Researcher: The target is a HigA family addiction module antidote protein from Pseudomonadota: MATVAHHPGEVLAQQLEAVGVSPTELARQLDVPANRITQIVKGKRGITGDSALRLAHWFGNEPHFWMDLQARYDLNLAEAESGQAIRALPTGPSARRHKTNKHVQGA

The starting nanobody, numbered sequentially along its chain, is: QVQLVESGGGLVQPGGRLRLSCAASGFTSSGIWIQWYRQSPGTERELVAAIILSLGLTDYGDSVKGRFTISRDNAKTTVYLEMNSLKPEDTATYYCSALAKRRRYWGRGTQVTVSS

Modeller: All structures and binding effects here are computed rather than measured, so they may be mistaken.

Researcher: What happens with G31K in the binder's CDR1 and I52L in CDR2?

Modeller: The pair is predicted to be strongly deleterious. In the starting design, G31's backbone hydrogen-bonds to target Q15, and I52 rests against the same residue. The mutant has no reliable pose, and either edit could be responsible, so the start remains the current lead.

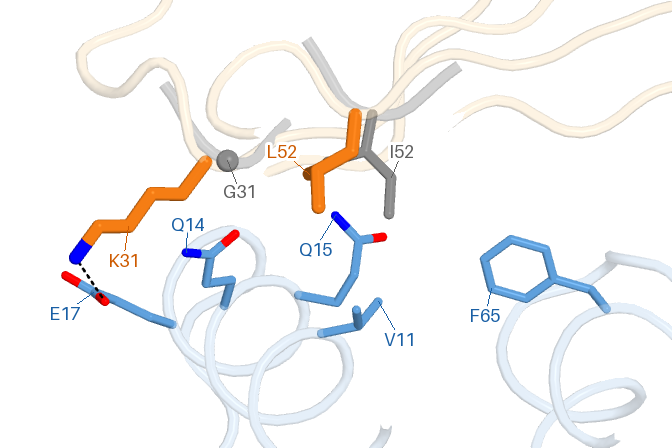
G31K and I52L near target Q14, Q15 and F65, with old side chains gray, new ones orange and target residues blue. Here and below, any dashes link polar atoms that lie close in one sampled model; the text goes by what most predictions agree on, which may be fewer bonds.

Researcher: And L55V in CDR2?

Modeller: That is predicted to be deleterious. L55 lies against target Q14, and with valine the binder cannot be placed with confidence. The shorter side chain may fall short of that helix.

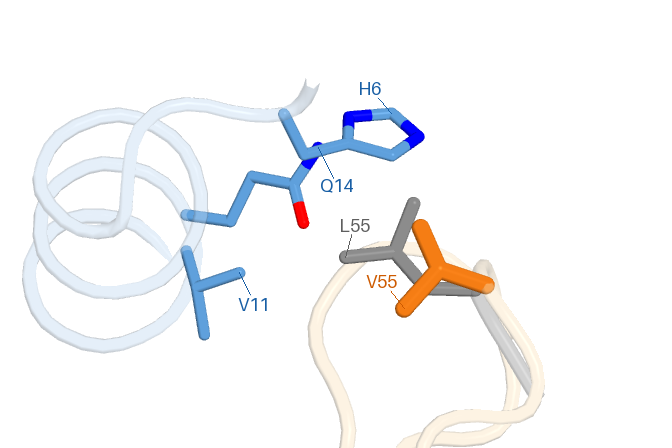
L55V beside target H6, V11 and Q14.

Researcher: What about L55F, with A100Y in CDR3?

Modeller: Together they are predicted to be beneficial, and both enter the current lead. F55 keeps the contact with target Q14 and spreads over H6, E10 and V11, plausibly because a ring offers a broader surface. Y100 meets target A18, which alanine only grazed. Elsewhere, binder W33 gains a hydrogen bond to target Q15, while it and binder L99 lose touch with target F59. The credit cannot be split between the edits.

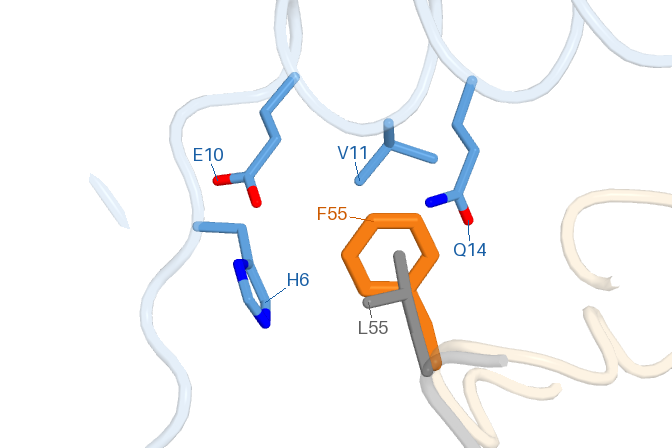
L55F with target H6, E10, V11 and Q14.

Researcher: How does W33M in CDR1 fare with L99M and K101Y in CDR3?

Modeller: The combination is predicted to be beneficial and becomes the current lead. L99 touched only target V19, whereas M99 also reaches W58 and F59, suggesting that a flexible, nonpolar chain suits this hydrophobic patch. M33 stays against target Q15 but gives up tryptophan's hydrogen bond there and its contacts with N61 and F65. Y101 retains the backbone hydrogen bonds to target A18 and V19. No one edit is isolated as the cause.

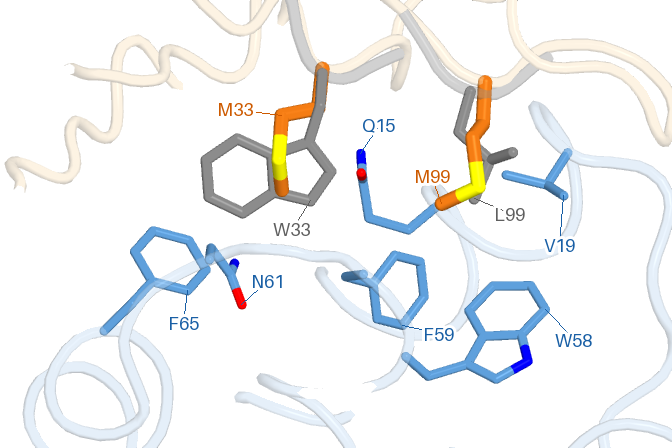
W33M and L99M among target Q15, V19, W58, F59, N61 and F65.

Researcher: What does Q35F in CDR1 do?

Modeller: It is predicted to be beneficial, so F35 joins the current lead. Glutamine hydrogen-bonded to the backbone of target F59 and G60, while phenylalanine nestles against F59. Nonpolar contact seems worth more here than those bonds. Binder D59 also gains a hydrogen bond to target N61, and an unfavorable closeness between binder D62 and target E62 disappears.

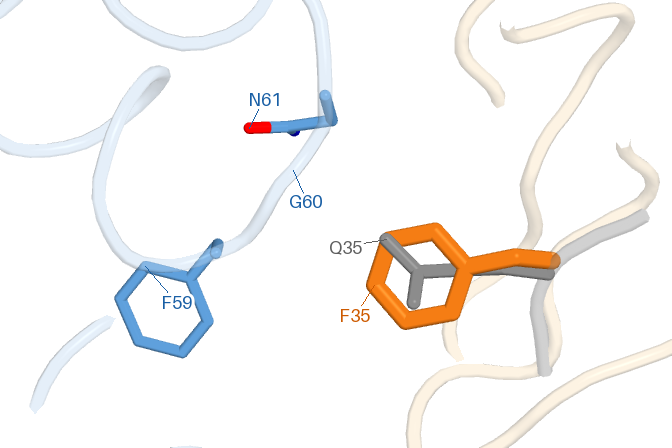
Q35F next to target F59, G60 and N61.

Researcher: And F35V at the same position?

Modeller: This mutant is predicted to be strongly deleterious. Valine makes no lasting contact with the target, and binder D59 loses its bond to target N61. Being hydrophobic is apparently insufficient without the length to reach target F59, so F35 stays.

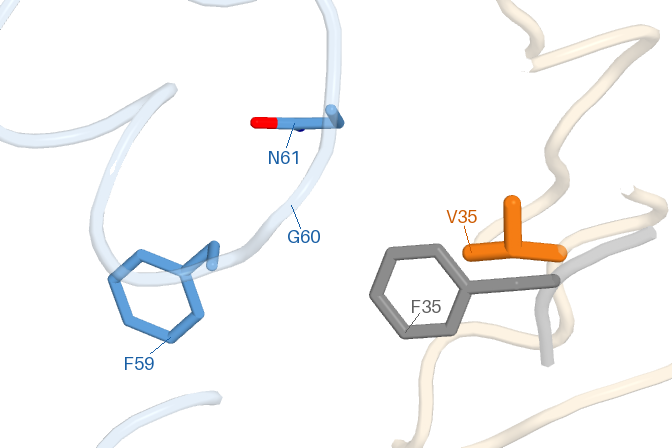
F35V next to target F59, G60 and N61.

Researcher: Suppose F35S is combined with S54Y in CDR2 and M99L.

Modeller: The set is predicted to be highly deleterious, with no dependable pose. It alters both binder residues that touch target F59 and replaces the serine that hydrogen-bonds to target Q14. Any of these changes could matter.

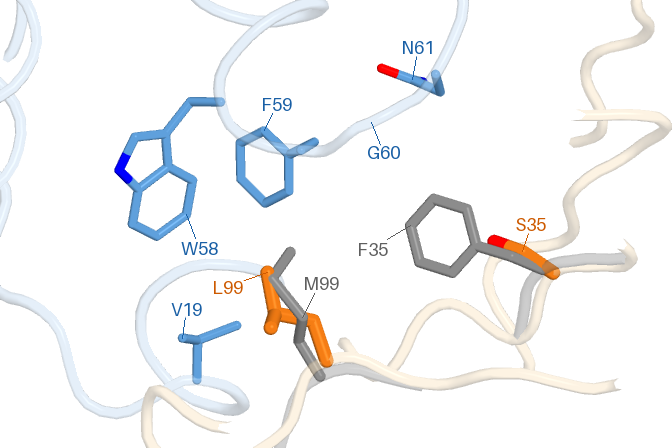
M99L and F35S, laid onto the earlier design's pose, near target V19, W58, F59 and N61.

Researcher: What about I32A in CDR1, F55L and R102G in CDR3?

Modeller: These are predicted to be strongly deleterious, and the binder's placement becomes uncertain. I32 hardly meets the target, but F55 covers the patch around target V11 and Q14. R102 hydrogen-bonds to the backbone of target V19 and G20 and forms a salt bridge with E25. Glycine cannot make that bridge and may loosen the loop, though its share of the loss is unknown.

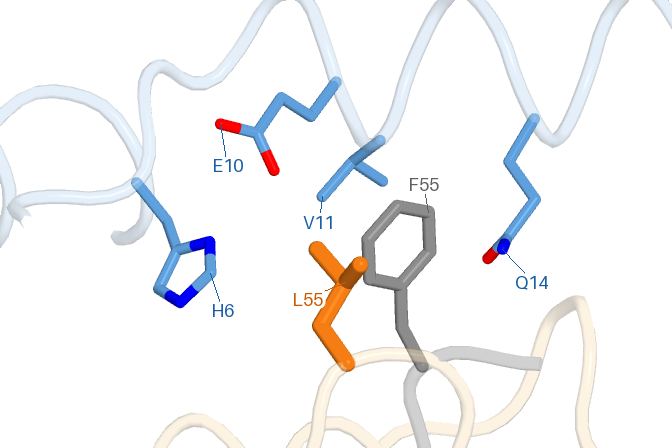
F55L with target H6, E10, V11 and Q14.

Researcher: How do S30V in CDR1, L57F in CDR2 and M99F turn out?

Modeller: They are predicted to be highly deleterious. Binder position 30 has no lasting target contact either way. F57 keeps leucine's contacts with target V11, F65 and L69 and adds R72. F99 holds target V19 and W58 but loses F59. The rigid ring may fit worse than methionine, but the contacts alone don't explain so large a drop.

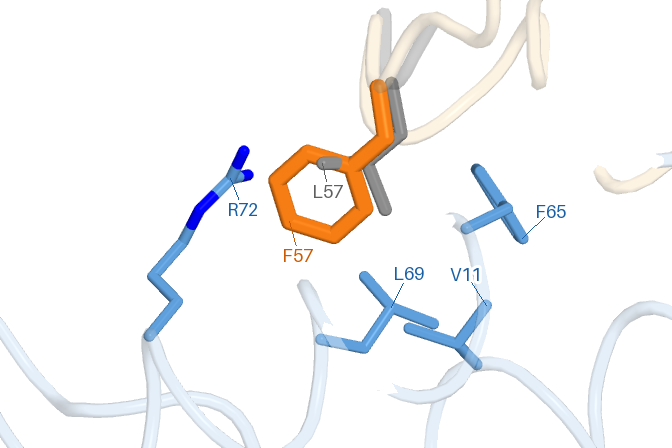
L57F among target V11, F65, L69 and R72.

Researcher: And F35G with L57G?

Modeller: That pair is predicted to be strongly deleterious, leaving no trustworthy pose. Glycine removes the side chains that meet target F59 on one side and V11, F65 and L69 on the other, probably stripping away hydrophobic support.

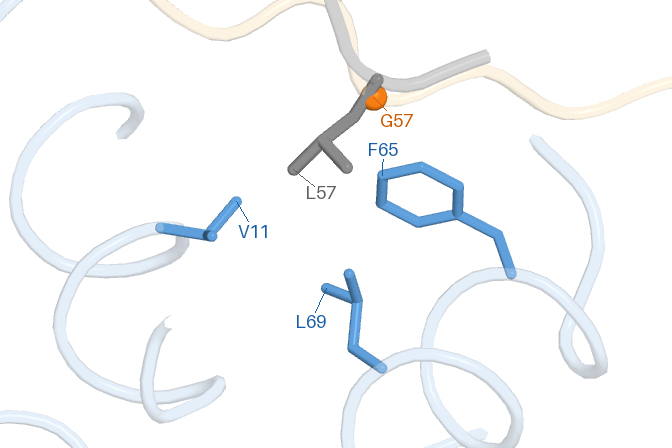
L57G, laid onto the earlier design's pose, near target V11, F65 and L69.

Researcher: What does M99V do alone?

Modeller: On its own it is predicted to be highly deleterious. Valine touches target V19 but no longer W58 or F59. Binder F35 also loses target F59, and binder L47 and D59 lose target N61. Methionine's reach seems to help seat this whole face, so the current lead keeps it.

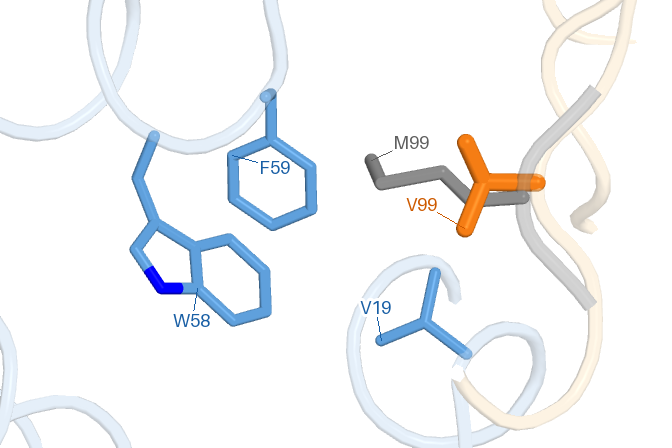
M99V beside target V19, W58 and F59.

Researcher: And I52P?

Modeller: Proline there is predicted to be strongly deleterious. I52 sits against target Q15 and F65, and the mutant has no convincing pose. Proline may both shorten that reach and distort the strand leading into the CDR2 loop.

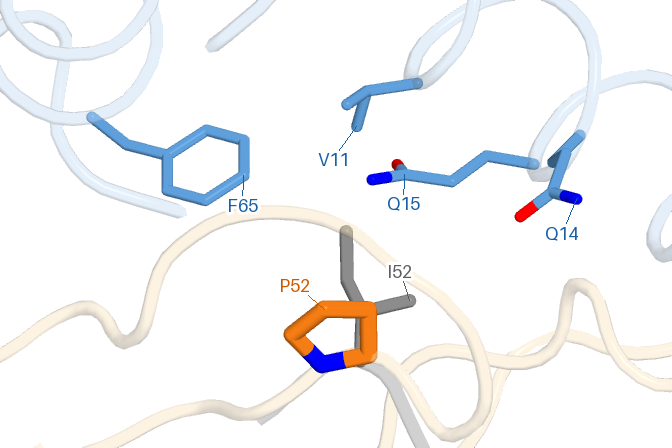
I52P near target V11, Q14, Q15 and F65.

Researcher: What comes of G31V, S54D and Y101M?

Modeller: The trio is predicted to be highly deleterious, and its pose is unresolved. G31 and S54 hydrogen-bond to target Q15 and Q14, respectively, and added bulk or charge could disturb that fit. Y101 bonds to target A18 and V19 through its backbone, which methionine could in principle do too. The cause cannot be assigned.

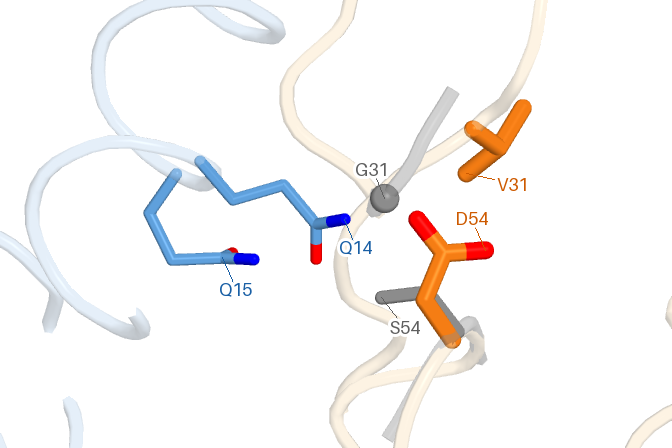
G31V and S54D, laid onto the earlier design's pose, beside target Q14 and Q15.

Researcher: What if Y100A restores the original alanine?

Modeller: The reversal is predicted to be beneficial and enters the current lead. By now tyrosine only brushes target A18 and V19, as does alanine. Binder F55 loses target E10, and binder Y101 loses its bond to target A18, so the contacts don't explain the gain. It does hint that L55F drove the earlier paired improvement.

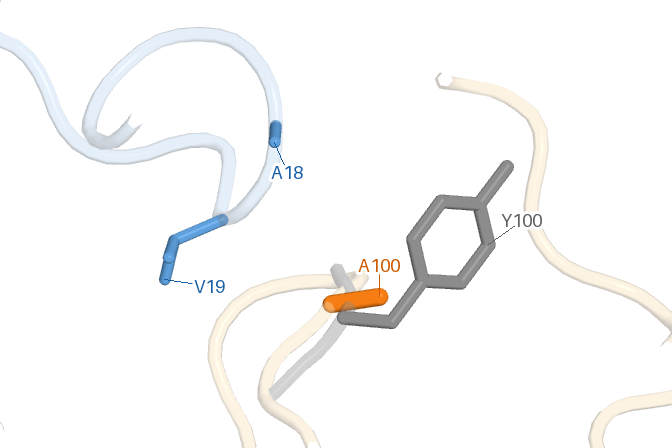
Y100A beside target A18 and V19.

Researcher: How about S29D and G31F in CDR1, with R104P in CDR3?

Modeller: This mutant is predicted to be strongly deleterious and cannot be reliably positioned. It puts a charge where S29 meets target A18, adds a ring where G31 bonds to target Q15, and removes the arginine that bonds to target F59's backbone. Each is a plausible contributor.

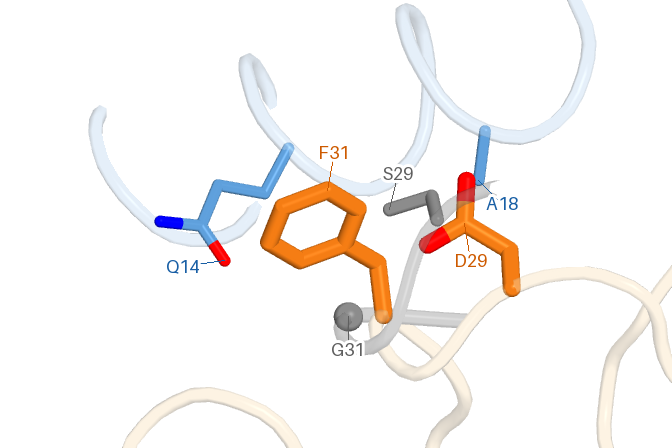
G31F and S29D near target Q14 and A18.

Researcher: And G31P by itself?

Modeller: That edit is predicted to be highly deleterious, with no credible pose. Every mutant replacing G31 has fared poorly, and this one isolates the position. Glycine's small size or backbone freedom may be what permits the hydrogen bond to target Q15.

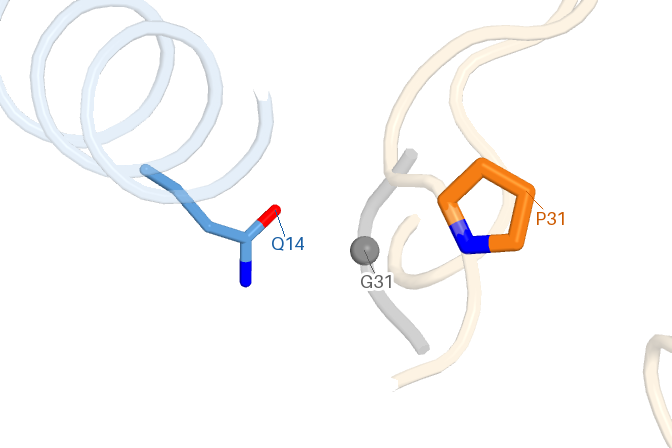
G31P, laid onto the earlier design's pose, near target Q14.

Researcher: What happens with M99F and R104G?

Modeller: Together they are predicted to be strongly deleterious. F99 only skims target A18 and V19, and G104 loses the hydrogen bond to target F59's backbone. Binder F35 also parts from target F59, and binder Y101 loses its bond to target V19. The grip around target F59 appears to unravel, through either edit or both.

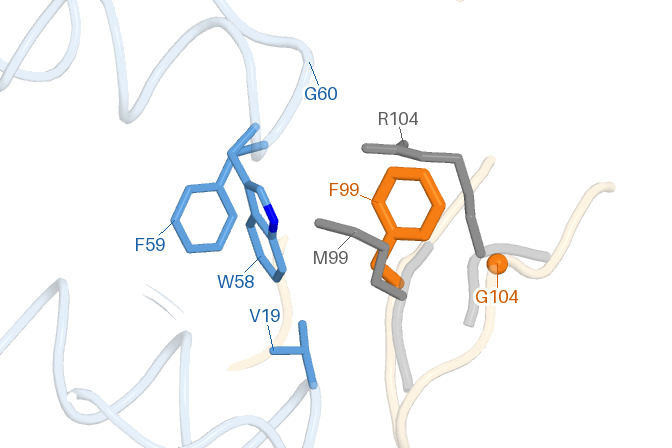
M99F and R104G near target V19, W58, F59 and G60.

Researcher: And T58E in CDR2?

Modeller: It is predicted to be neutral, and the current lead keeps threonine. Both side chains make only glancing contact with target F65, so the position probably contributes little. Binder F55 picks up target H6 and E10 without a clear benefit.

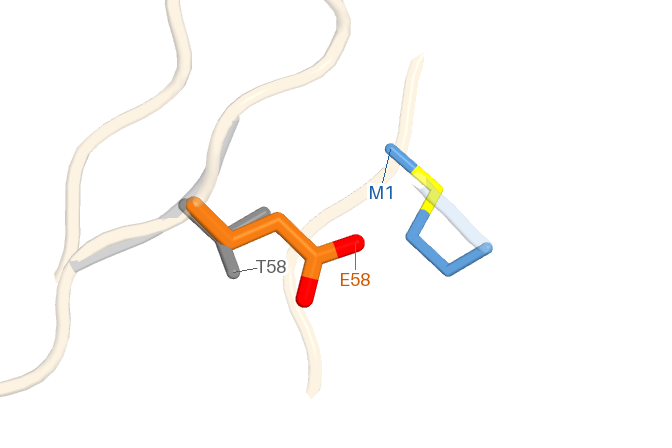
T58E shown with target M1.

Researcher: Which design is best overall?

Modeller: The current lead, carrying W33M, Q35F, L55F, L99M and K101Y, is predicted to bind far better than the start, with a confidently modelled interface. Its sequence is: QVQLVESGGGLVQPGGRLRLSCAASGFTSSGIMIFWYRQSPGTERELVAAIILSFGLTDYGDSVKGRFTISRDNAKTTVYLEMNSLKPEDTATYYCSAMAYRRRYWGRGTQVTVSS

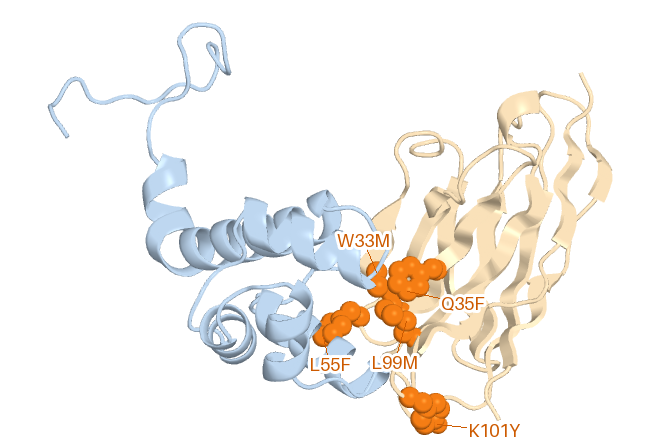
The final complex, with the target pale blue, the binder pale orange and side chains that differ from the start as orange spheres.

Researcher: What does this target want from a binder?

Modeller: The predictions favor nonpolar side chains with enough reach. Binder F35 supplies a ring against target F59, and flexible M99 spans target V19, W58 and F59; these have the clearest support from single edits. Binder I52, F55 and L57 cover the helical surface around target V11, Q14, Q15, F65 and L69, with M33 also touching F65.

Hydrogen bonds surround that core. Binder G31 and M33 use their backbones to engage target Q15, S54 engages Q14, and D59 engages N61. Binder Y37, Y101, R102 and R104 bond to the target's backbone around V19, G20, F59 and G60, though most of these bonds are not tested individually.

The predictions favor keeping glycine at binder position 31 and alanine over tyrosine at 100, while 58 tolerates glutamate. They disfavor valine at 35, 55 or 99, proline at 31 or 52 and, less certainly, phenylalanine at 99.